# Side-chain changes in a minibinder against a HigA-family antidote protein

The binder covered a largely helical surface of the target, an addiction module antidote protein of the HigA family from Sphingomonadaceae. There, a nonpolar patch lay among acidic side chains, beside a loop bearing an arginine. All structures and binding effects described here were computed rather than measured.

Target sequence: MAKRDDAQYKIAKASEMIVSAVPPVDRHPGTFIKEVLLPEYSLSVAETARRIGVDRAGFNGVLTGKYDVSRDLAYKLGALTRDEVADLLIAYQHAFDLAKERDKREAYKATIERLAAPPV

Starting sequence of the 68-residue minibinder: SSSEDDANLSEEERERRRRNVREFRAFAERGLKRKAEDGGGGSELTPEQRGVYIALVFDAFMDRLERQ

The predicted pose of the binder on its target:
Amino acid sequence: MAKRDDAQYKIAKASEMIVSAVPPVDRHPGTFIKEVLLPEYSLSVAETARRIGVDRAGFNGVLTGKYDVSRDLAYKLGALTRDEVADLLIAYQHAFDLAKERDKREAYKATIERLAAPPV
Amino acid sequence: SSSEDDANLSEEERERRRRNVREFRAFAERGLKRKAEDGGGGSELTPEQRGVYIALVFDAFMDRLERQ
């Protein structure tokens, strides 16, 4: 199931928003910064990089999904905008990493022999 | 405006992006409000849970835009 149905776009009850029944995070958090956060504040990439004191090329790499959103970058963007943004980006990056790690974890389980359960 | 960032965005394209952001925010906020009304007291989501929720809504939002 590679695509989400428009019906799944609807906001469900709280239990559905938190539980594993929702699809894994697919989009890079840098894409969220580029498509939602910066436009929300009418910011360009160049202006943002200048205001938070980061290398513009490196920042653009984050926005295009080449690099992770570091904790430091999340803090700087939260300082620039609002506190909840830092928490959001840290949580988003973690969820994104877990989704990618799922495939890696399954690959390791396929190649590394599992030990016997420890004695009781 | 930075043409290096956005490939020479027109004012119409910038307005479209602003409309998309407003639509995304309204959709995400509506879900959070509805969740609070349906099942809980006022602060059920931790910051971490809210971030995951926003990430999932963003996935769905981008998928919809790409289909159009």

The binder's second helix laid Ile54, Ala55 and Phe58 over a patch that included target Phe32, Val36, Leu88 and Tyr92, while binder Asp59, Asp63 and Glu66 gathered around target Arg27. Its first helix reached target Val36 and Glu40. Each trial modified the incumbent, the best design up to that point.

## 1. R17M and Q49R

Relative to the starting design, R17M with Q49R left the predicted association about the same. Binder Met17 rested on target Pro39 and binder Arg49 on target Glu16, where the old side chains had only grazed the surface. Losses elsewhere, including the contact of binder Tyr53 with target Met17, may have offset these gains. Neither change was kept.

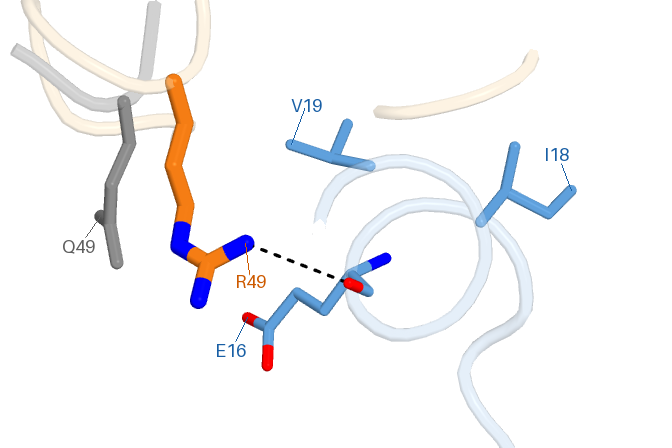
Q49R near target Glu16, Ile18 and Val19, with the old side chain in gray, the new one in orange and target residues in blue. These views use one predicted model apiece and draw its polar contacts as dashes; some don't hold up in repeat predictions, and the text doesn't count them.

## 2. G31I and R67Q

Swapped into the incumbent, G31I and R67Q did not appreciably alter modelled binding. In the first helix, binder Ile31 reached target Ile11, which glycine had not, while binder Gln67 gave up marginal contacts near the target's N-terminus. The added nonpolar contact came with no net benefit, and the incumbent stayed.

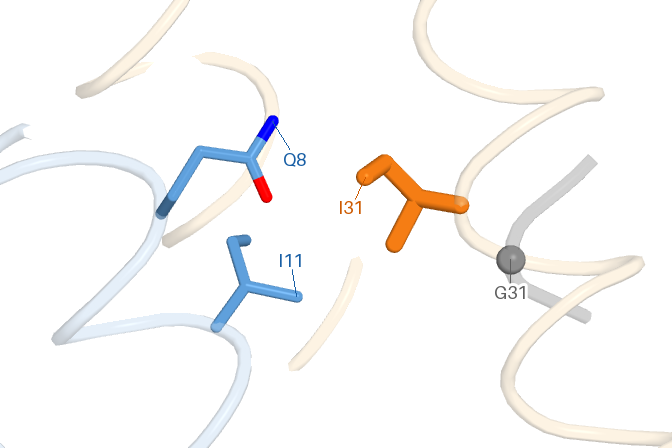
G31I beside target Gln8 and Ile11.

## 3. V21A

The V21A variant, built from the incumbent, was predicted to be the stronger binder and was carried forward. Binder Val21 had touched target Val36, whereas alanine also met Pro39 and Glu40 in a shifted pose. The smaller side chain probably let the first helix settle closer to the target.

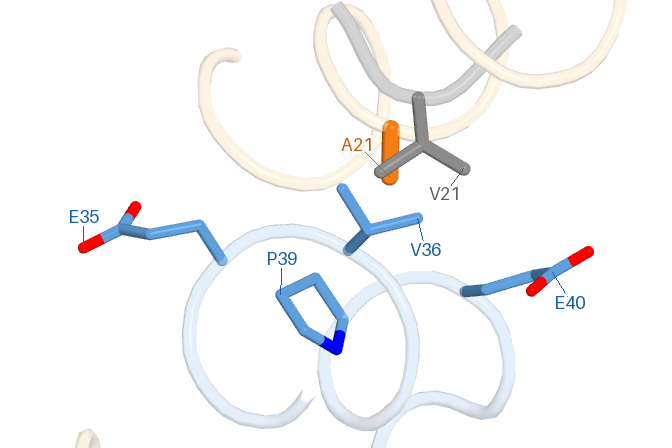
V21A facing target Glu35, Val36, Pro39 and Glu40.

## 4. L45I, F58Q and D63F

The variant carrying L45I, F58Q and D63F was predicted to bind far less tightly than the incumbent and could not be placed reliably. Binder Leu45 had touched target Ala14, binder Phe58 had covered the nonpolar patch, and binder Asp63 had paired with target Arg27. Losing both a central aromatic ring and a salt bridge was a plausible cause, although no change was isolated.

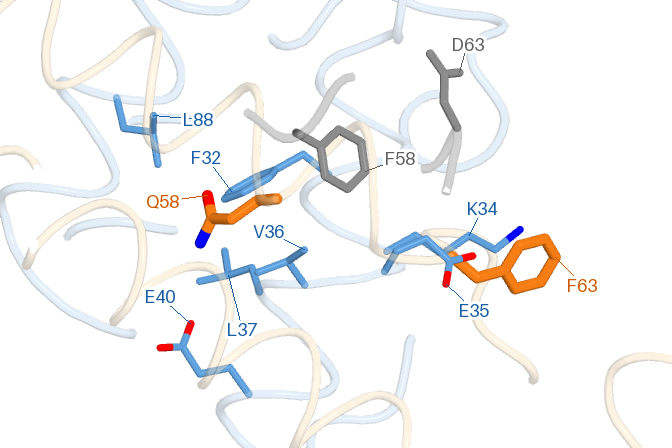
F58Q and D63F laid onto the earlier pose, with target residues including Phe32, Glu35 and Val36.

## 5. E4D

E4D left the computed association close to that of the incumbent and was not retained. Binder Glu4, in the N-terminal loop, had no steady partner, and the shorter aspartate only brushed target Lys34, Asn60 and Thr64. This peripheral position appeared indifferent to the length of its acidic side chain.

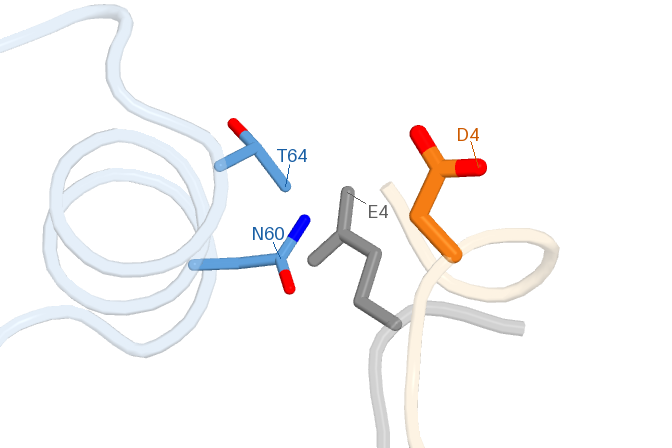
E4D near target Asn60 and Thr64, with the old binder laid onto the new pose.

## 6. G51I

Introduced into the incumbent, G51I severely impaired predicted binding. Binder Gly51, in the second helix, had lain just within reach of target Leu88 and Ala91. Isoleucine pressed against both and against Asp87, but the pose moved, separating binder Pro47, Val52 and Ile54 from target Asp87, Met17 and Phe32, respectively. The branched side chain probably acted as a wedge where the helix needed a close approach.

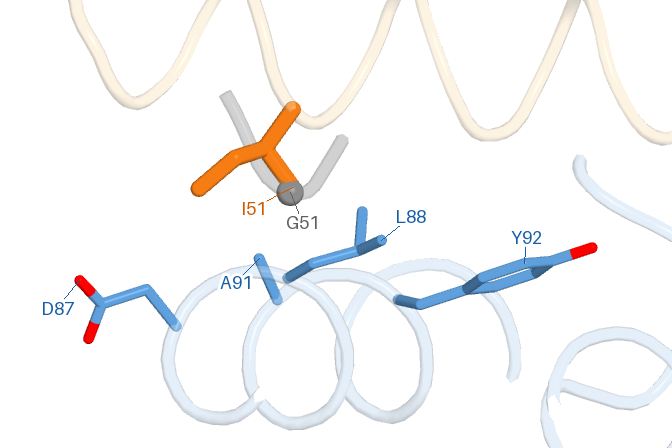
G51I opposite target Asp87, Leu88, Ala91 and Tyr92.

## 7. Y53Q

The Y53Q variant was modelled as a weaker binder than the incumbent. Binder Tyr53, in the second helix, had leaned on target Met17, while glutamine only skimmed target Tyr9 and Ile11. A smaller polar side chain apparently could not replace the ring's nonpolar contact.

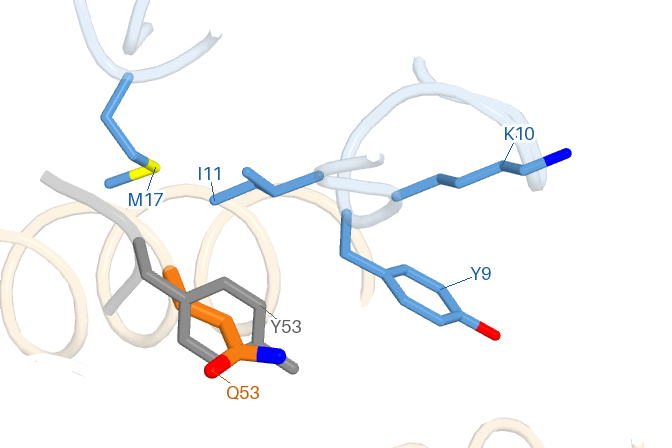
Y53Q among target Tyr9, Lys10, Ile11 and Met17.

## 8. P47Y and Q49L

With P47Y and Q49L, the binder was expected to hold the target far less tightly, and no dependable pose emerged. Binder Pro47 had sat against target Asp87, and binder Gln49 had lightly touched target Met17 and Ile18. Proline often suits the first turn of a helix, so its loss may have mattered, but the two effects could not be separated.

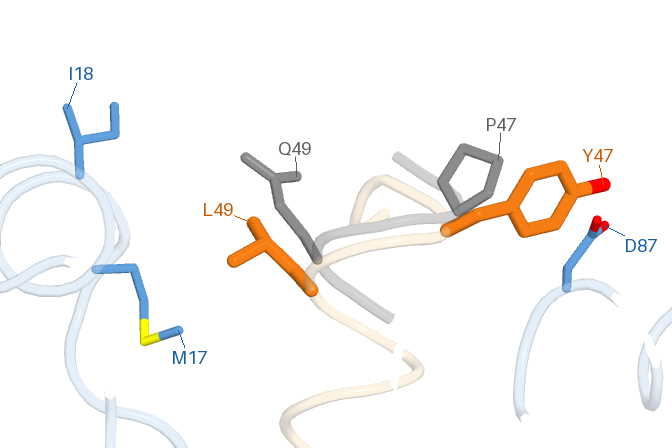
P47Y and Q49L with target Met17, Ile18 and Asp87.

## 9. L56F

Relative to the incumbent, L56F weakened the predicted association. Binder Leu56 had fitted against Pro23 and Val25 in the target loop. Phenylalanine kept Pro23 but traded Val25 for target Ile11 and Met17, and binder Val52 lost its own contact with Met17. The larger ring seemed to rearrange the packing without improving it.

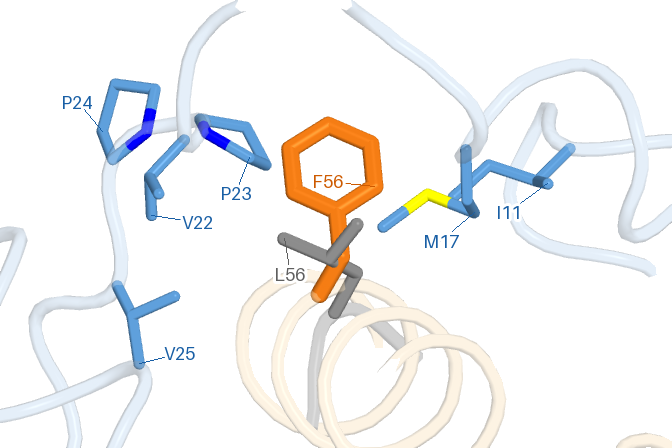
L56F with target Ile11, Met17 and the loop from Val22 to Val25.

## 10. F24Y and P47N

Swapped in together, F24Y and P47N impaired computed binding. Binder Tyr24 covered target Phe32 and Val36 as phenylalanine had, but binder Asn47 scarcely reached target Asp87. Binder Asp59 also lost its hydrogen bonds to the target loop's backbone, though it gained a salt bridge to Arg27. Either a hydroxyl beside the nonpolar patch or the missing proline could have been responsible.

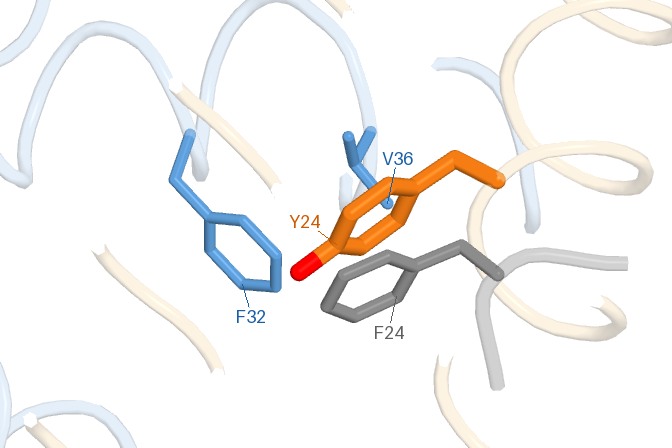
F24Y against target Phe32 and Val36.

## 11. L56A

Built from the incumbent, the L56A variant was the weaker binder in the prediction. Alanine retained target Pro23 but lost Val25, and new salt bridges elsewhere in the shifted pose did not compensate. Together with trial 9, this suggested that binder position 56 suited a side chain of about leucine's size.

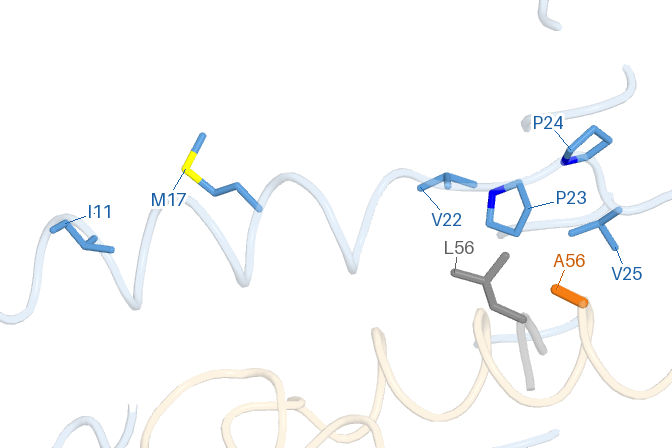
L56A with target residues including Pro23 and Val25.

## 12. A55L

The A55L variant was predicted to bind about as tightly as the incumbent and was not kept. Binder Leu55 stayed on target Tyr92 and exchanged Val25 for Ala91, while binder Ile54 came away from target Phe32. The complex seemed to absorb extra bulk more readily here than at binder position 51.

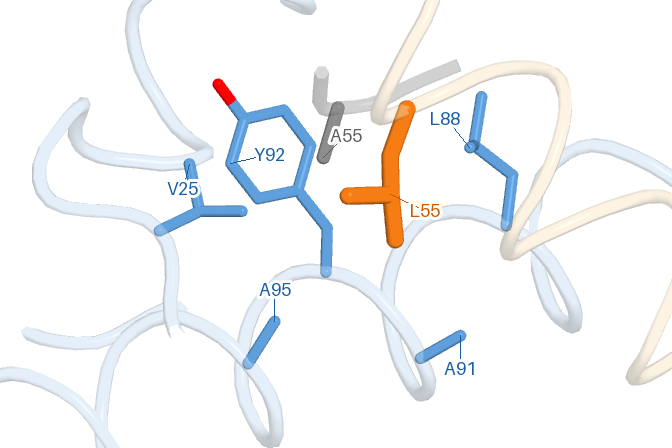
A55L among target Val25, Leu88, Ala91, Tyr92 and Ala95.

## 13. S1Y, E29I and L56K

Combining S1Y, E29I and L56K greatly weakened the modelled association and left the pose uncertain. Binder Ser1 had lacked a stable contact, and binder Glu29 had lain near the like charge of target Glu84. Placing binder Lys56 against nonpolar target Pro23 and Val25 was the likeliest cause, though it was not tested alone.

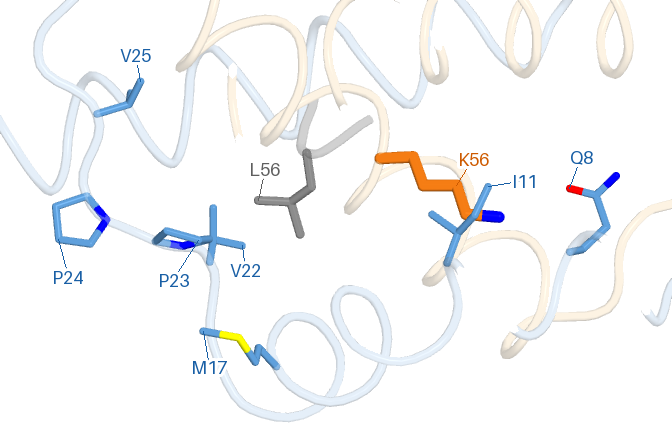
L56K with target residues including Met17, Pro23 and Val25.

## 14. F58E and M62E

Placed in the incumbent, F58E and M62E sharply impaired predicted binding, with no reliable pose. Binder Phe58 and Met62 had both touched target Arg27 and Glu35, and the ring had extended over the nonpolar patch. The glutamates probably removed hydrophobic packing while bringing negative charge near target Glu35.

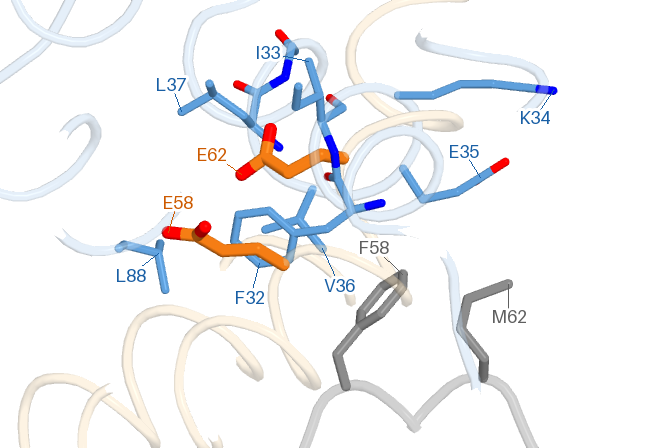
F58E and M62E laid onto the earlier pose, with target residues including Phe32, Glu35 and Leu88.

## 15. S1Q, D5Y and M62D

The variant with S1Q, D5Y and M62D was computed to be much the weaker binder. Neither binder Gln1 nor Tyr5 held a steady contact. Binder Asp62 formed a salt bridge with target Arg27 but sat near target Glu35, on which methionine had rested, and binder Asp63 and Glu66 lost their bridges to Arg27. The added acid may have competed with its neighbors while repelling the target glutamate.

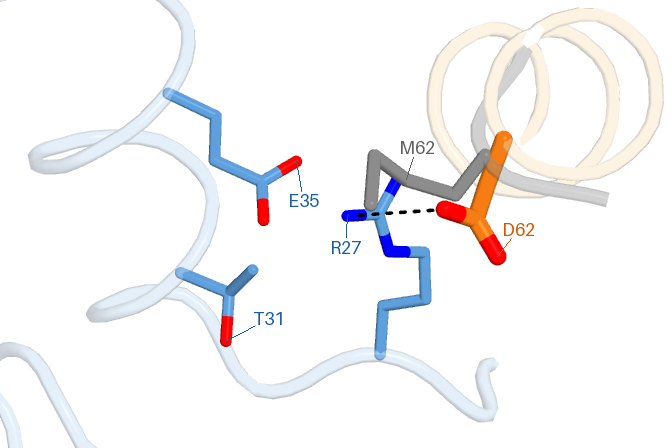
M62D beside target Arg27, Thr31 and Glu35.

## 16. K35Q and V57F

With K35Q and V57F, the variant was predicted to bind more tightly and became the incumbent. Binder Gln35 lost a glancing contact with target Ala14, and binder position 57 had no steady target partner before or after. The contacts did not explain the gain.

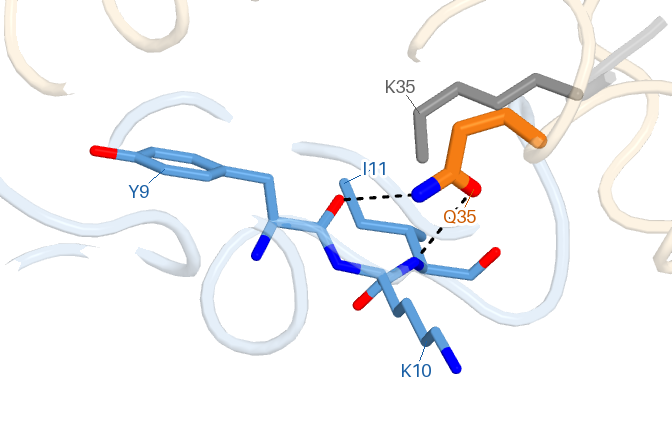
K35Q near target Tyr9, Lys10 and Ile11, with the old binder laid onto the new pose.

## 17. D5E, R25Q and P47Y

Relative to the new incumbent, D5E, R25Q and P47Y weakened the expected association. Binder position 5 lost its salt bridge to target Arg56, and binder Gln25 offered target Glu40 a hydrogen bond in place of a salt bridge. Binder Tyr47 still met target Asp87. The lost charge pairs may have contributed, although every variant that replaced binder Pro47 fared worse.

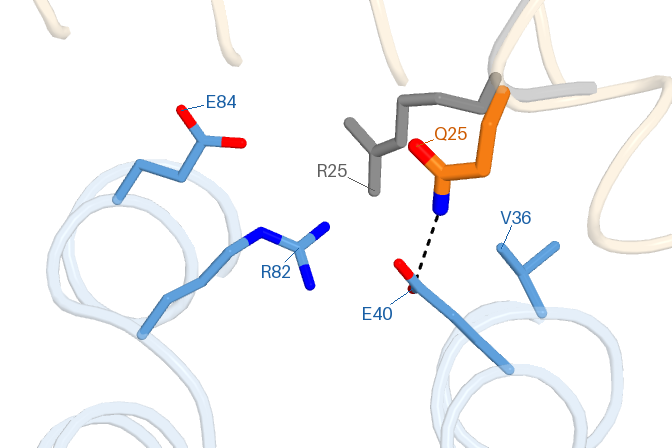
R25Q with target Val36, Glu40, Arg82 and Glu84.

## 18. R34K

Swapped into the incumbent, R34K made little difference to modelled binding and was not adopted in this trial. Binder Lys34, in the first helix, touched target Ala12, whereas arginine had no lasting contact. The swap preserved charge at the edge of the interface, which probably limited its effect.

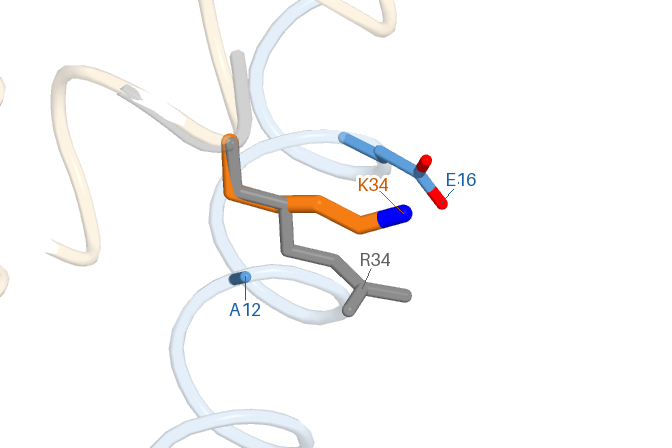
R34K near target Ala12 and Glu16, with the old binder laid onto the new pose.

## 19. R25W, R34K and Q35K

The variant built with R25W, R34K and Q35K was the stronger predicted binder and replaced the incumbent. Binder Arg25 had paired with target Glu40 but lain near positively charged target Arg82. Tryptophan hydrogen-bonded to Glu40, avoided that repulsion and spread onto target Phe32 and Val36. Binder Lys34 and the restored Lys35 made no steady contacts, so R25W was the most plausible contributor, although it was not isolated.

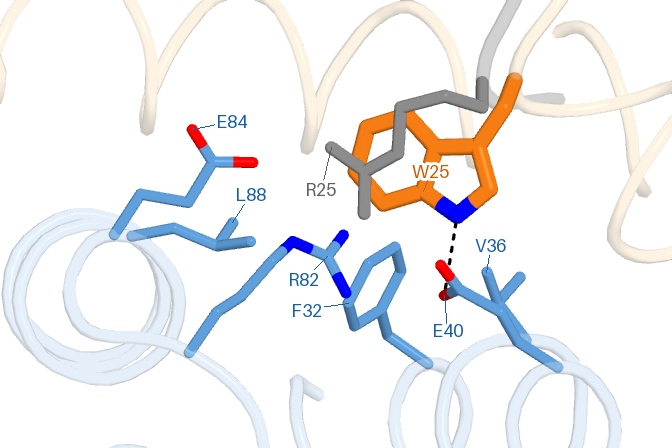
R25W with target residues including Phe32, Val36, Glu40 and Arg82.

## Final design and preferences of the target

The variant from trial 19 was the best overall. It differed from the start by V21A, R25W, R34K and V57F, and was predicted to bind far better, with a confidently modelled interface.

Final sequence: SSSEDDANLSEEERERRRRNAREFWAFAERGLKKKAEDGGGGSELTPEQRGVYIALFFDAFMDRLERQ

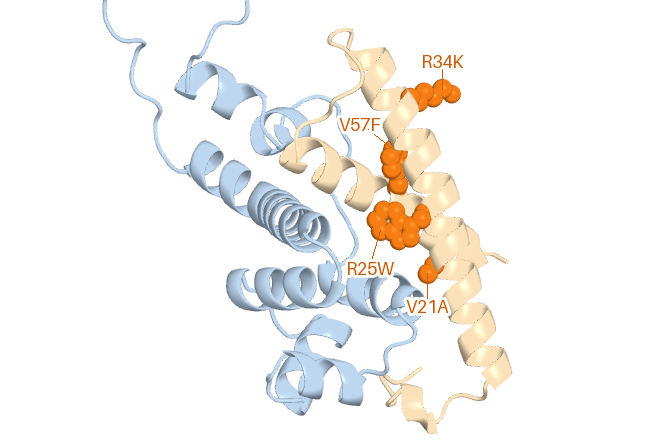
The final complex, with the target in pale blue, the binder in pale orange and side chains that differ from the start as orange spheres.

The predictions favored nonpolar cover of the patch around target Phe32 and Val36, supplied by binder Phe24, Trp25, Ile54 and Phe58. Where the helices approached closely, they favored small binder residues, alanine at 21 and glycine at 51, while position 55 accepted alanine or leucine. Binder Leu56 suited target Pro23 and Val25 better than a larger or smaller residue, and tyrosine outperformed glutamine at binder position 53.

Around this core, the best model placed binder Asp59 on the backbone of target Asp26 and Arg27, binder Asp63 and Glu66 against that arginine's charge, and binder Asp5 against target Arg56. The predictions argued most directly against bulk at binder position 51. On the evidence of combined changes, they also disfavored polar or charged residues at binder positions 56 and 58, an acid at 62, and replacement of Pro47.